# A nanobody against quinol monooxygenase YgiN

The binder covers a surface of quinol monooxygenase YgiN, from Negativicutes, where a helical stretch bearing methionines and glutamines lies beside strands with aromatic side chains. Each step below makes one or more substitutions in the running best and compares the result with it. All structures are computed, so every effect on binding is a prediction rather than a measurement.

Target sequence: MNGIALEQKDKGVGKVVYMHRYEVIPEKLAKYQKLATQEARRAVNEDDGVLGMFVTAEHDAPNVIHTMEIYRDREAFEKYQASEACQTYMMEVMPMFSMTHMVENMPGNIVLSDKGIHKRLVTKD

Starting nanobody: QVQLQESGGGLVQPGGSLRLSCAASGSVFDRQVLGWYRQPPGKQREWVATISDAYISKYADSVKGRFAISRDNAKNTVYLQMNDLKPEDTAVYYCNAFVGGKFSWGQGTQVTVSS

Here is the predicted structure of the unmutated complex.
């Protein structure tokens, strides 16, 4: 069995996708980037249900941050949200924001492109 | 879905005190980081204070020593005690919770510090 079988079991149904927009105080941007990078890497590598965490900055306004977080399901999202790691991270980065609001992607959204995920899942375990 | 409602704002003289409350409905404050932000006239919303589920608090330098954040999870309420108020503390104050993958905000309560 290869990627086709994994793809059938991973239909994308139930994956939880969240996107956020943050405005980071410019003087804190370098520290924010370090903390966000560290937590994104840790969560994807260490927390089973965290499938992706993408942190991007607008080209012309690098203090405007857009994130995309992908979880296996609602339960995995809730487990991460409640974790000590997430709580600690949020306590450190919230003071760095001047503004936040969420672009909603609700549970049950289907992943329209899995090129990156497909590459990882075609994985040669 | 959590709904947040701030209260306790008002007009106060410099040096005075106010206590803001933020009540949640539809969910229980348990494992969330809770916070207060404010929006001064003509400015963007800025961070004021946060409190973790372990009751660890952090404050903006401009309010440290004058403001105290607290939480009562049994009442689904977060508080902001504001002492020694200054004209620059004039703003709409918003409470905030990160629940269900969403930053939830209240409607805001106006605090005006003026003689």
């Amino acid at each position: 069995m290869n990627g086709i079988a994994l793809e059938q079991k991973d239909k994308g149904v139930g994956k939880v996708v969240y996107m956020h927009r943050y405005e980071v105080i410019p003087e804190k941007l370098a520290k924010y980037q370090k903390l966000a990078t560290q937590e994104a890497r840790r969560a994807v590598n260490e927390d089973d249900g965290v499938l992706g965490m993408f942190v991007t900055a607008e080209h012309d306004a690098p203090n405007v941050i857009h994130t995309m977080e992908i979880y296996r399901d609602r339960e995995a999202f809730e487990k991460y949200q409640a974790s000590e790691a997430c709580q600690t991270y949020m306590m450190e980065v919230m003071p760095m924001f001047s503004m936040t609001h969420m672009v909603e992607n609700m549970p049950g959204n289907i992943v329209l492109s899995d090129k990156g995920i497909h590459k990882r899942l075609v994985t040669k375990d | 879905q959590v709904q947040l409602q701030e209260s306790g704002g008002g007009l106060v003289q410099p040096g005075g005190s106010l206590r803001l409350s933020c009540a949640a409905s539809g969910s229980v404050f348990d494992r969330q980081v809770l916070g207060w932000y404010r929006q001064p006239p003509g400015k963007q919303r800025e961070w004021v204070a946060t409190i973790s589920d372990a009751y660890i608090s952090k404050y903006a330098d401009s309010v440290k020593g004058r403001f105290a954040i607290s939480r009562d999870n049994a009442k689904n309420t977060v508080y902001l005690q504001m002492n020694d108020l200054k004209p620059e503390d004039t703003a709409v104050y918003y409470c905030n919770a990160f629940v269900g993958g969403k930053f939830s905000w209240g409607q805001g309560t106006q605090v005006t510090v003026s003689s």

Numbering runs sequentially along each chain and follows no antibody scheme. Substitutions are always in the binder.

## CDR1 and CDR2 along the helical face

Problem 1. Does S52Y, in CDR2, favour or disfavour predicted binding?

Solution. It does neither, so the starting design remains the running best. Ser52 rests against target Met91, and tyrosine also reaches Gln87. Binder Val33 gains a backbone hydrogen bond to target Gln87, but binder Arg31 and Thr50 lose contacts, so gains and losses may cancel.

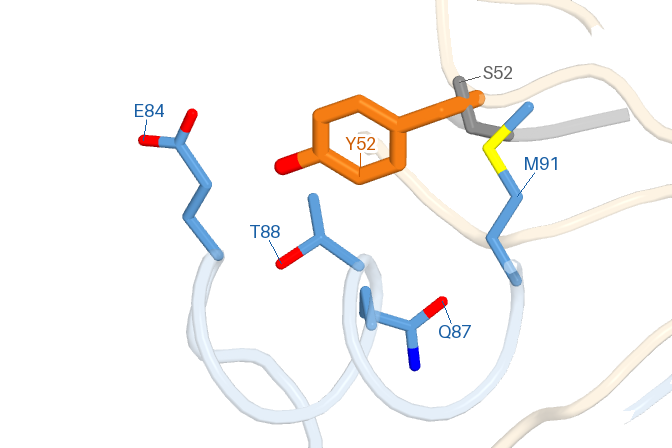
S52Y is shown with the old side chain gray, the new one orange, and target Glu84, Gln87, Thr88 and Met91 blue. In every panel, a dashed line is a polar contact in that particular model; the discussion ignores those that don't recur across predictions.

Problem 2. Up, down or flat: where does modelled binding go after V33L, in CDR1?

Solution. Up, and the running best takes Leu33. Valine contacts target Gln87, Met91 and Met94, while leucine exchanges Met94 for Met90. The longer aliphatic chain probably fits these flexible methionines better. Among other shifts, binder Asp53 gains a hydrogen bond to target Gln87 as binder Arg31 loses its own.

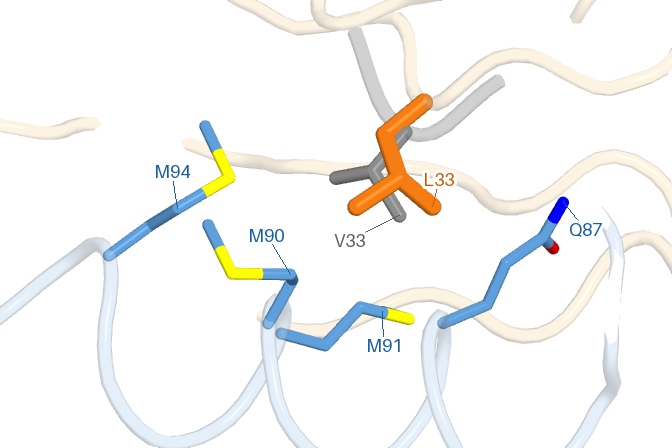
V33L is shown with target Gln87, Met90, Met91 and Met94.

Problem 3. Which way does predicted affinity move with R31N, in CDR1?

Solution. It stays about where it is, and Arg31 is retained. Both side chains lie against target Ala82, suggesting that this contact needs neither arginine's length nor its charge.

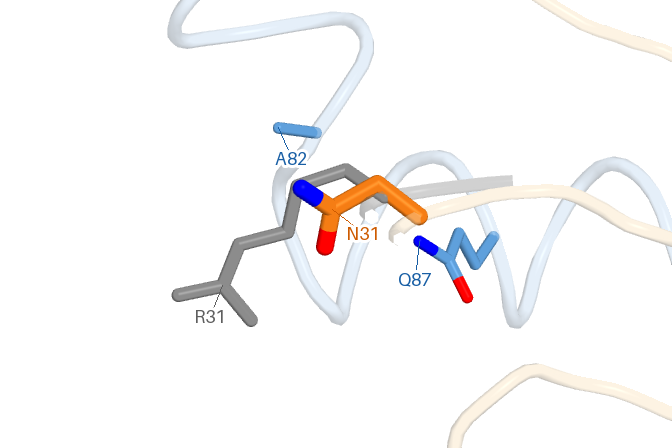
R31N is shown with target Ala82 and Gln87.

Problem 4. Is computed binding preserved with L33S in CDR1, T50F in CDR2 and G100E in CDR3?

Solution. No, it is greatly reduced, and the set is dropped. Beforehand, Leu33 contacts target Gln87, Met90 and Met91, binder Thr50 meets target Met91, and binder Gly100 grazes target Phe77. The variant cannot be placed reliably on the target. Losing leucine's nonpolar bulk may contribute, but no single substitution can be blamed.

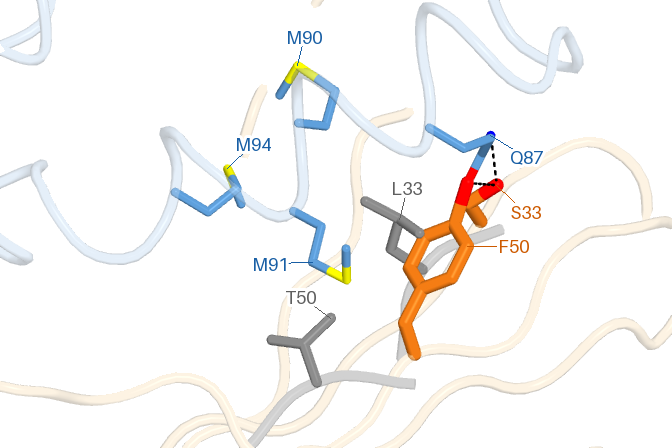
L33S and T50F are shown with target Gln87, Met90, Met91 and Met94.

Problem 5. What does T50Y, in CDR2, do to expected affinity?

Solution. It reduces it, so Thr50 stays. Threonine touches target Met91, and tyrosine adds Met94. However, binder Leu33 loses target Gln87 and binder Lys58 loses target Met91, as though the ring crowds its neighbours.

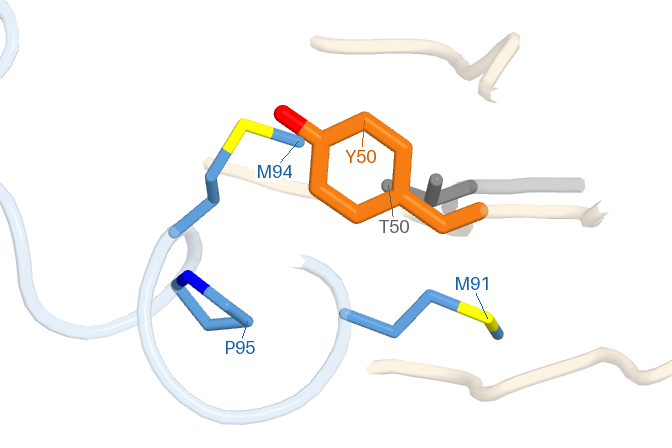
T50Y is shown with target Met91, Met94 and Pro95.

## The strands and the helical rim

Problem 6. After G101E, in CDR3, is the binder predicted to attach better?

Solution. No, less well, and Gly101 stays. Glycine makes a backbone hydrogen bond to target His20. Glutamate lies against target His20, Phe77 and Asn105, with a backbone bond to Asn105 instead, while binder Asp53 loses its bond to target Gln87. A large, charged side chain may displace the loop.

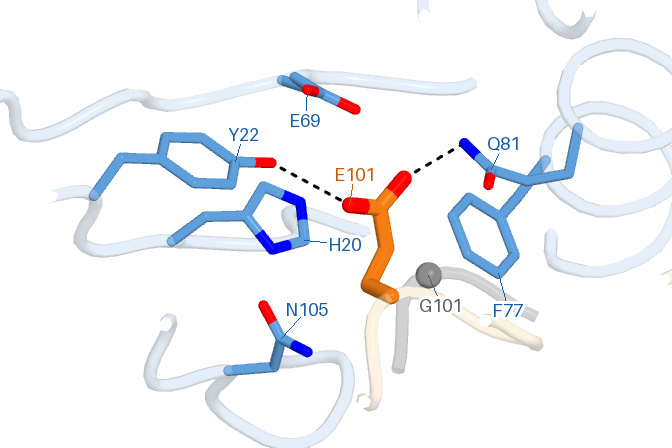
G101E is shown with target His20, Tyr22, Glu69, Phe77, Gln81 and Asn105.

Problem 7. Does I56R, in CDR2, favour or disfavour modelled binding?

Solution. It favours it, and Arg56 joins the running best. Isoleucine only brushes target Met91, whereas arginine forms a salt bridge with target Glu84 and a hydrogen bond to Thr88. A positive charge probably suits this acidic, polar rim better than a hydrocarbon does.

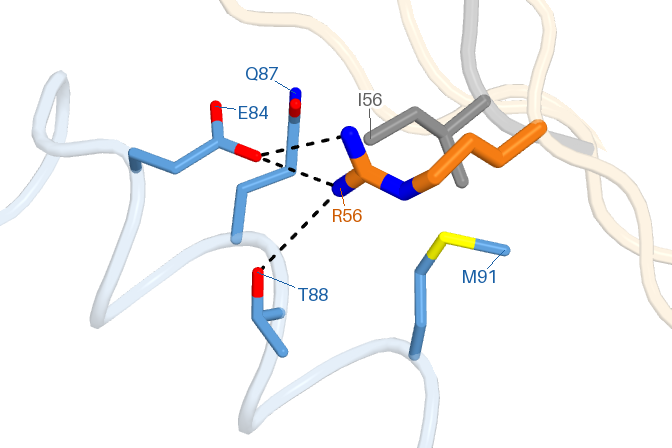
I56R is shown with target Glu84, Gln87, Thr88 and Met91.

Problem 8. Is predicted binding up, down or flat after L33T, S52E and F103I, one in each CDR?

Solution. Far down, and none is kept. In the running best, Leu33 sits on the target helix and Ser52 skims it. Binder Phe103 contacts target Met94, Phe97 and Val103, with a backbone hydrogen bond to Asn105. The variant has no dependable modelled arrangement. Shrinking the hydrophobic side chains is a plausible cause, but the effects cannot be separated.

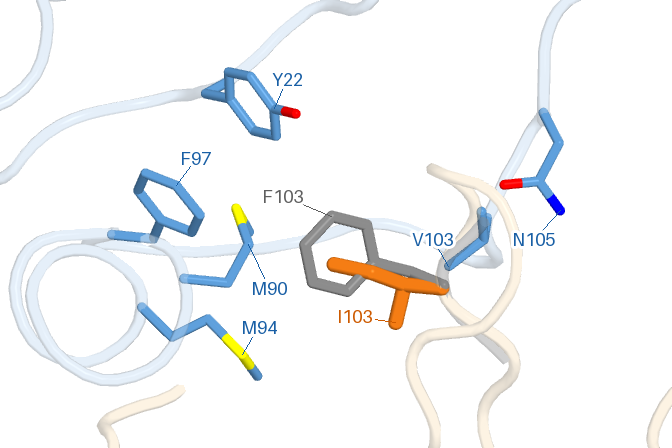
F103I, laid onto the earlier design's pose, is shown with target Tyr22, Met90, Met94, Phe97, Val103 and Asn105.

Problem 9. In which direction does computed affinity move with L33Y?

Solution. Downward, so Leu33 stays. Tyrosine keeps leucine's contacts with target Gln87, Met90 and Met91 and adds Met94. Binder Ser52 gains a hydrogen bond, but binder Arg56, Gly101 and Phe103 lose bonds to target Thr88, Gln81 and Asn105, respectively. The larger ring may shift how the whole nanobody sits.

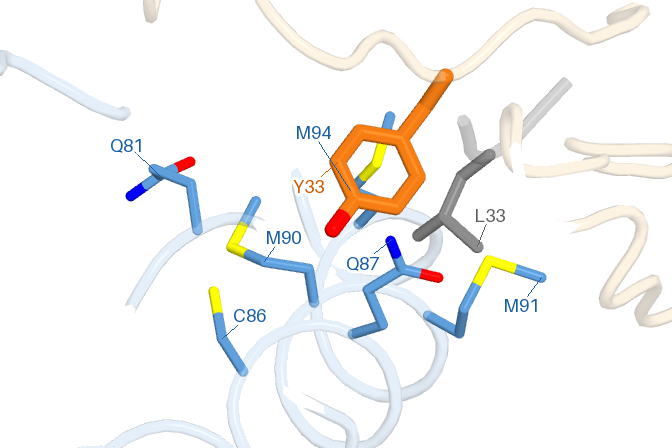
L33Y is shown with target Gln87, Met90, Met91 and Met94.

Problem 10. Is predicted binding preserved in the R56Y variant?

Solution. No, it is reduced, and Arg56 stays. Tyrosine gives up the salt bridge to target Glu84 and the hydrogen bond to Thr88, and scarcely reaches Met91. A new contact between binder Arg31 and target Gln87 apparently cannot offset the lost charge.

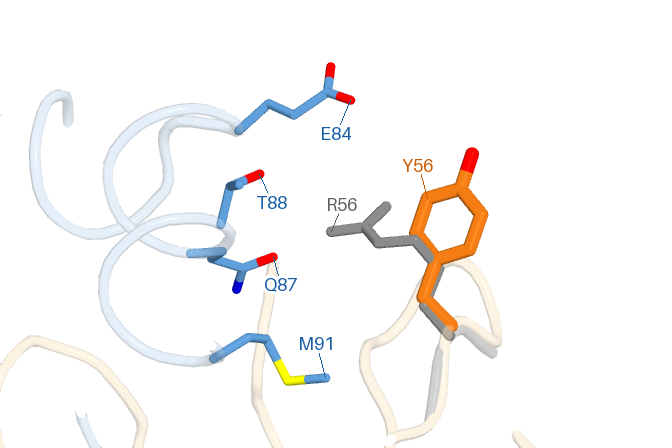
R56Y is shown with target Glu84, Gln87, Thr88 and Met91.

Problem 11. What does R56K do to modelled affinity?

Solution. It leaves it essentially alone, and Arg56 is retained. Lysine only grazes target Glu84 and Met91, without arginine's salt bridge or hydrogen bond. Since isoleucine and tyrosine both fare worse than arginine, positive charge near Glu84 may matter more than exact bonding geometry.

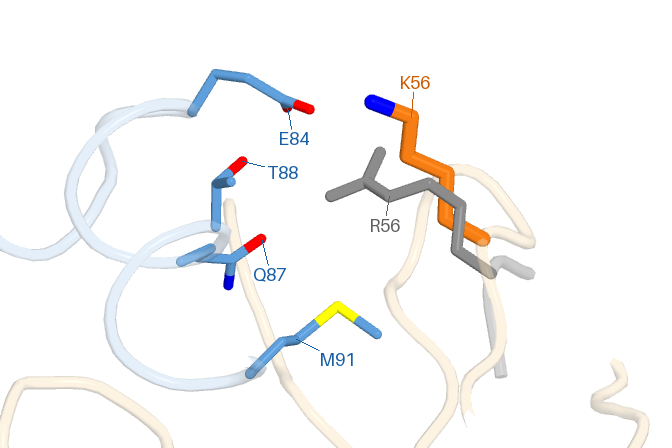
R56K is shown with target Glu84, Gln87, Thr88 and Met91.

## CDR3 and the CDR2 flank

Problem 12. Is the binder expected to attach better after G101V?

Solution. No, less well, so Gly101 stays. In the current running best, glycine makes backbone hydrogen bonds to target His20 and Gln81. Valine trades them for contact with target Tyr18 and Phe77, and binder Phe103 loses its backbone bond to target Asn105. As with glutamate, bulk seems to disturb the backbone's fit.

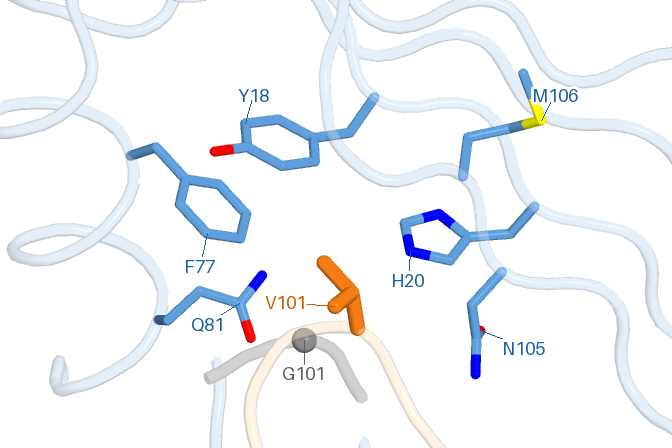
G101V is shown with target Tyr18, His20, Phe77, Gln81 and Asn105.

Problem 13. Does S104N, in CDR3, favour or disfavour predicted binding?

Solution. It disfavours it, and Ser104 stays. Neither residue touches the target consistently, and binder Asp53 even gains a backbone hydrogen bond to target Gln87. The contacts do not explain this result.

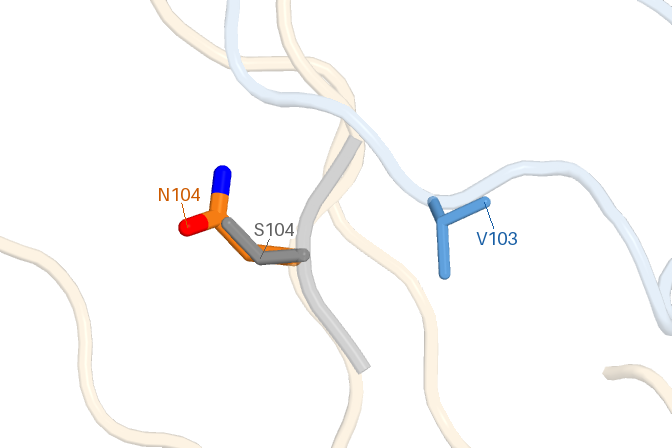
S104N is shown with target Val103.

Problem 14. Up, down or flat: what is computed for binding after D53T, in CDR2?

Solution. Flat, so Asp53 remains. Aspartate now only skims target Gln87, whereas threonine rests against it and forms hydrogen bonds with it. Binder Arg31 meanwhile loses target Ala82, which may offset the gain.

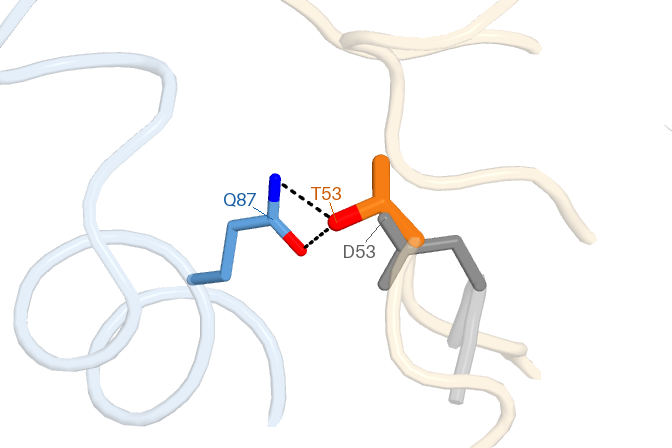
D53T is shown with target Gln87.

Problem 15. Which way does expected affinity move with F103Y, in CDR3?

Solution. Downward, and Phe103 stays. Tyrosine keeps the contact with target Met94 but loses Phe97, Val103 and the backbone hydrogen bond to Asn105. Its hydroxyl is probably hard to accommodate in this largely nonpolar site.

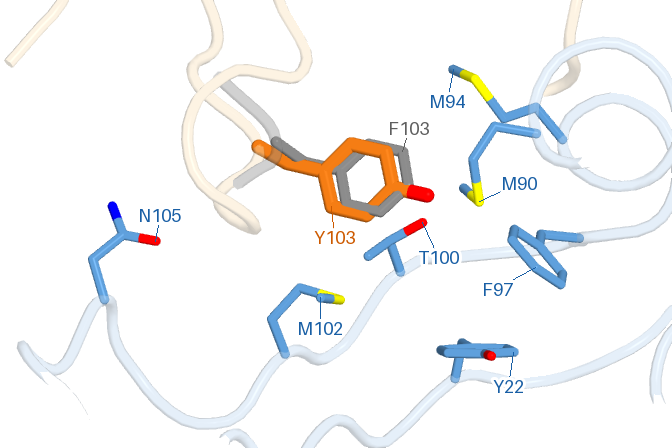
F103Y is shown with target Tyr22, Met90, Met94, Phe97 and Asn105.

Problem 16. Is modelled binding preserved with F98Y, in CDR3?

Solution. It is preserved and improved, and Tyr98 enters the running best. The ring still lies against target Met90, and tyrosine adds a hydrogen bond to Gln81. Unlike at binder position 103, the added hydroxyl appears to find a polar partner without sacrificing packing.

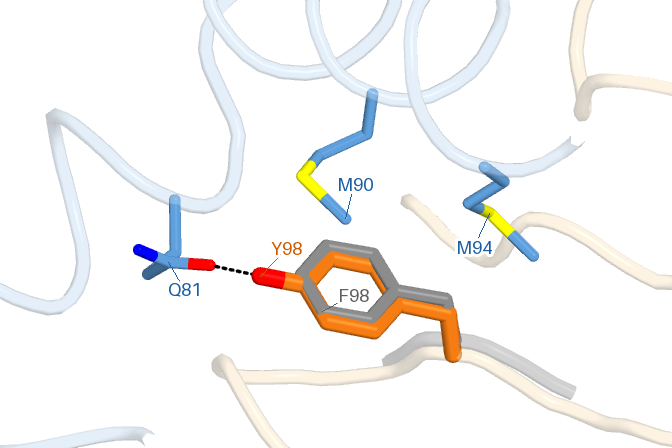
F98Y is shown with target Gln81, Met90 and Met94.

Problem 17. What does S57T, in CDR2, do to predicted affinity?

Solution. It leaves it about the same, and Ser57 remains. Either residue makes only glancing contact with target Met91. Binder Arg56 now settles against that methionine, but the extra methyl group seems to matter little.

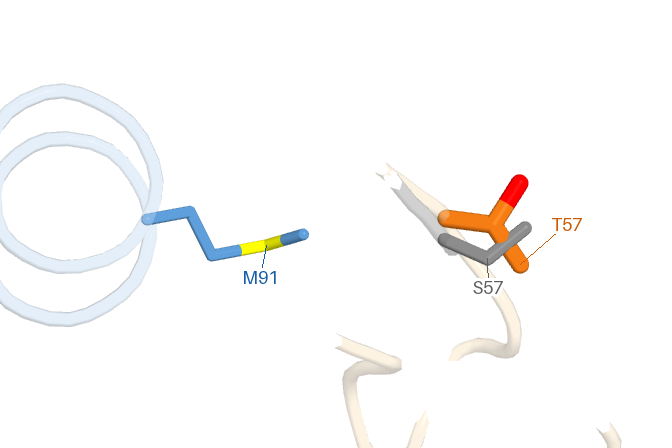
S57T is shown with target Met91.

Problem 18. With Q32M in CDR1, and G100L and G101A in CDR3, is the binder predicted to attach better?

Solution. Yes, and all three are kept. Met32, like the glutamine it replaces, hardly reaches target Gln87. Binder Leu100 rests on target Phe77 and Glu78, where glycine only brushes Phe77 and Gln81. Binder Ala101 adds contact with target Tyr18 and Phe77 while keeping the backbone bonds to His20 and Gln81, perhaps because a methyl group is small enough to fit.

Elsewhere, binder Asp53 gains packing and hydrogen bonds with target Gln87, while binder Arg31, Leu33 and Lys58 lose contacts. The new CDR3 packing is a plausible source of the gain, but no substitution is tested alone.

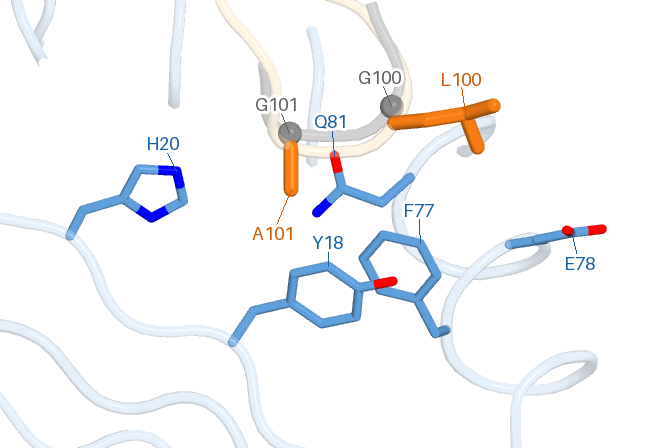
G101A and G100L are shown with target Tyr18, His20, Phe77, Glu78 and Gln81.

## The whole interface

The best design overall carries Q32M, V33L, I56R, F98Y, G100L and G101A. It is predicted to bind far better than the start, and its interface is modelled with confidence.

Final sequence: QVQLQESGGGLVQPGGSLRLSCAASGSVFDRMLLGWYRQPPGKQREWVATISDAYRSKYADSVKGRFAISRDNAKNTVYLQMNDLKPEDTAVYYCNAYVLAKFSWGQGTQVTVSS

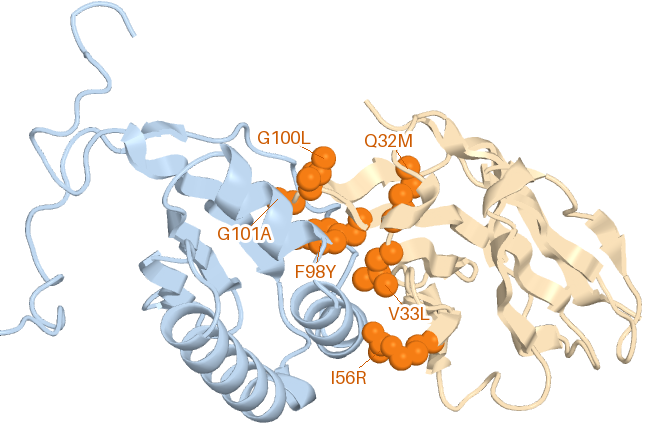
The final complex is shown with the target pale blue, the binder pale orange, and the side chains that differ from the start as orange spheres.

Along the helical face, the predictions favour a medium-sized aliphatic residue, leucine, at binder position 33, against target Met90 and Met91. They favour arginine or lysine at binder position 56, near target Glu84 and Thr88, and tyrosine at binder position 98, where it can both touch target Met90 and bond to Gln81.

Further along CDR3, they favour phenylalanine at position 103 and a very small residue at 101 that preserves the backbone bonds to target His20 and Gln81. Binder Leu100 and Ala101 cover target Phe77, though they are supported only as part of a combined change. The binder's framework also contributes in the final model, with Tyr37, Arg45 and Trp105 against target Met99, and binder Trp47 against target Pro95, but these positions are untested.

The predictions argue against tyrosine at binder positions 33, 50, 56 and 103, glutamate or valine at 101, and asparagine at 104. The single substitutions tried at 31, 52, 53 and 57 make little difference. On this surface, added contacts alone do not ensure better predicted binding, and extra bulk is best avoided where it costs the backbone hydrogen bonds of CDR3.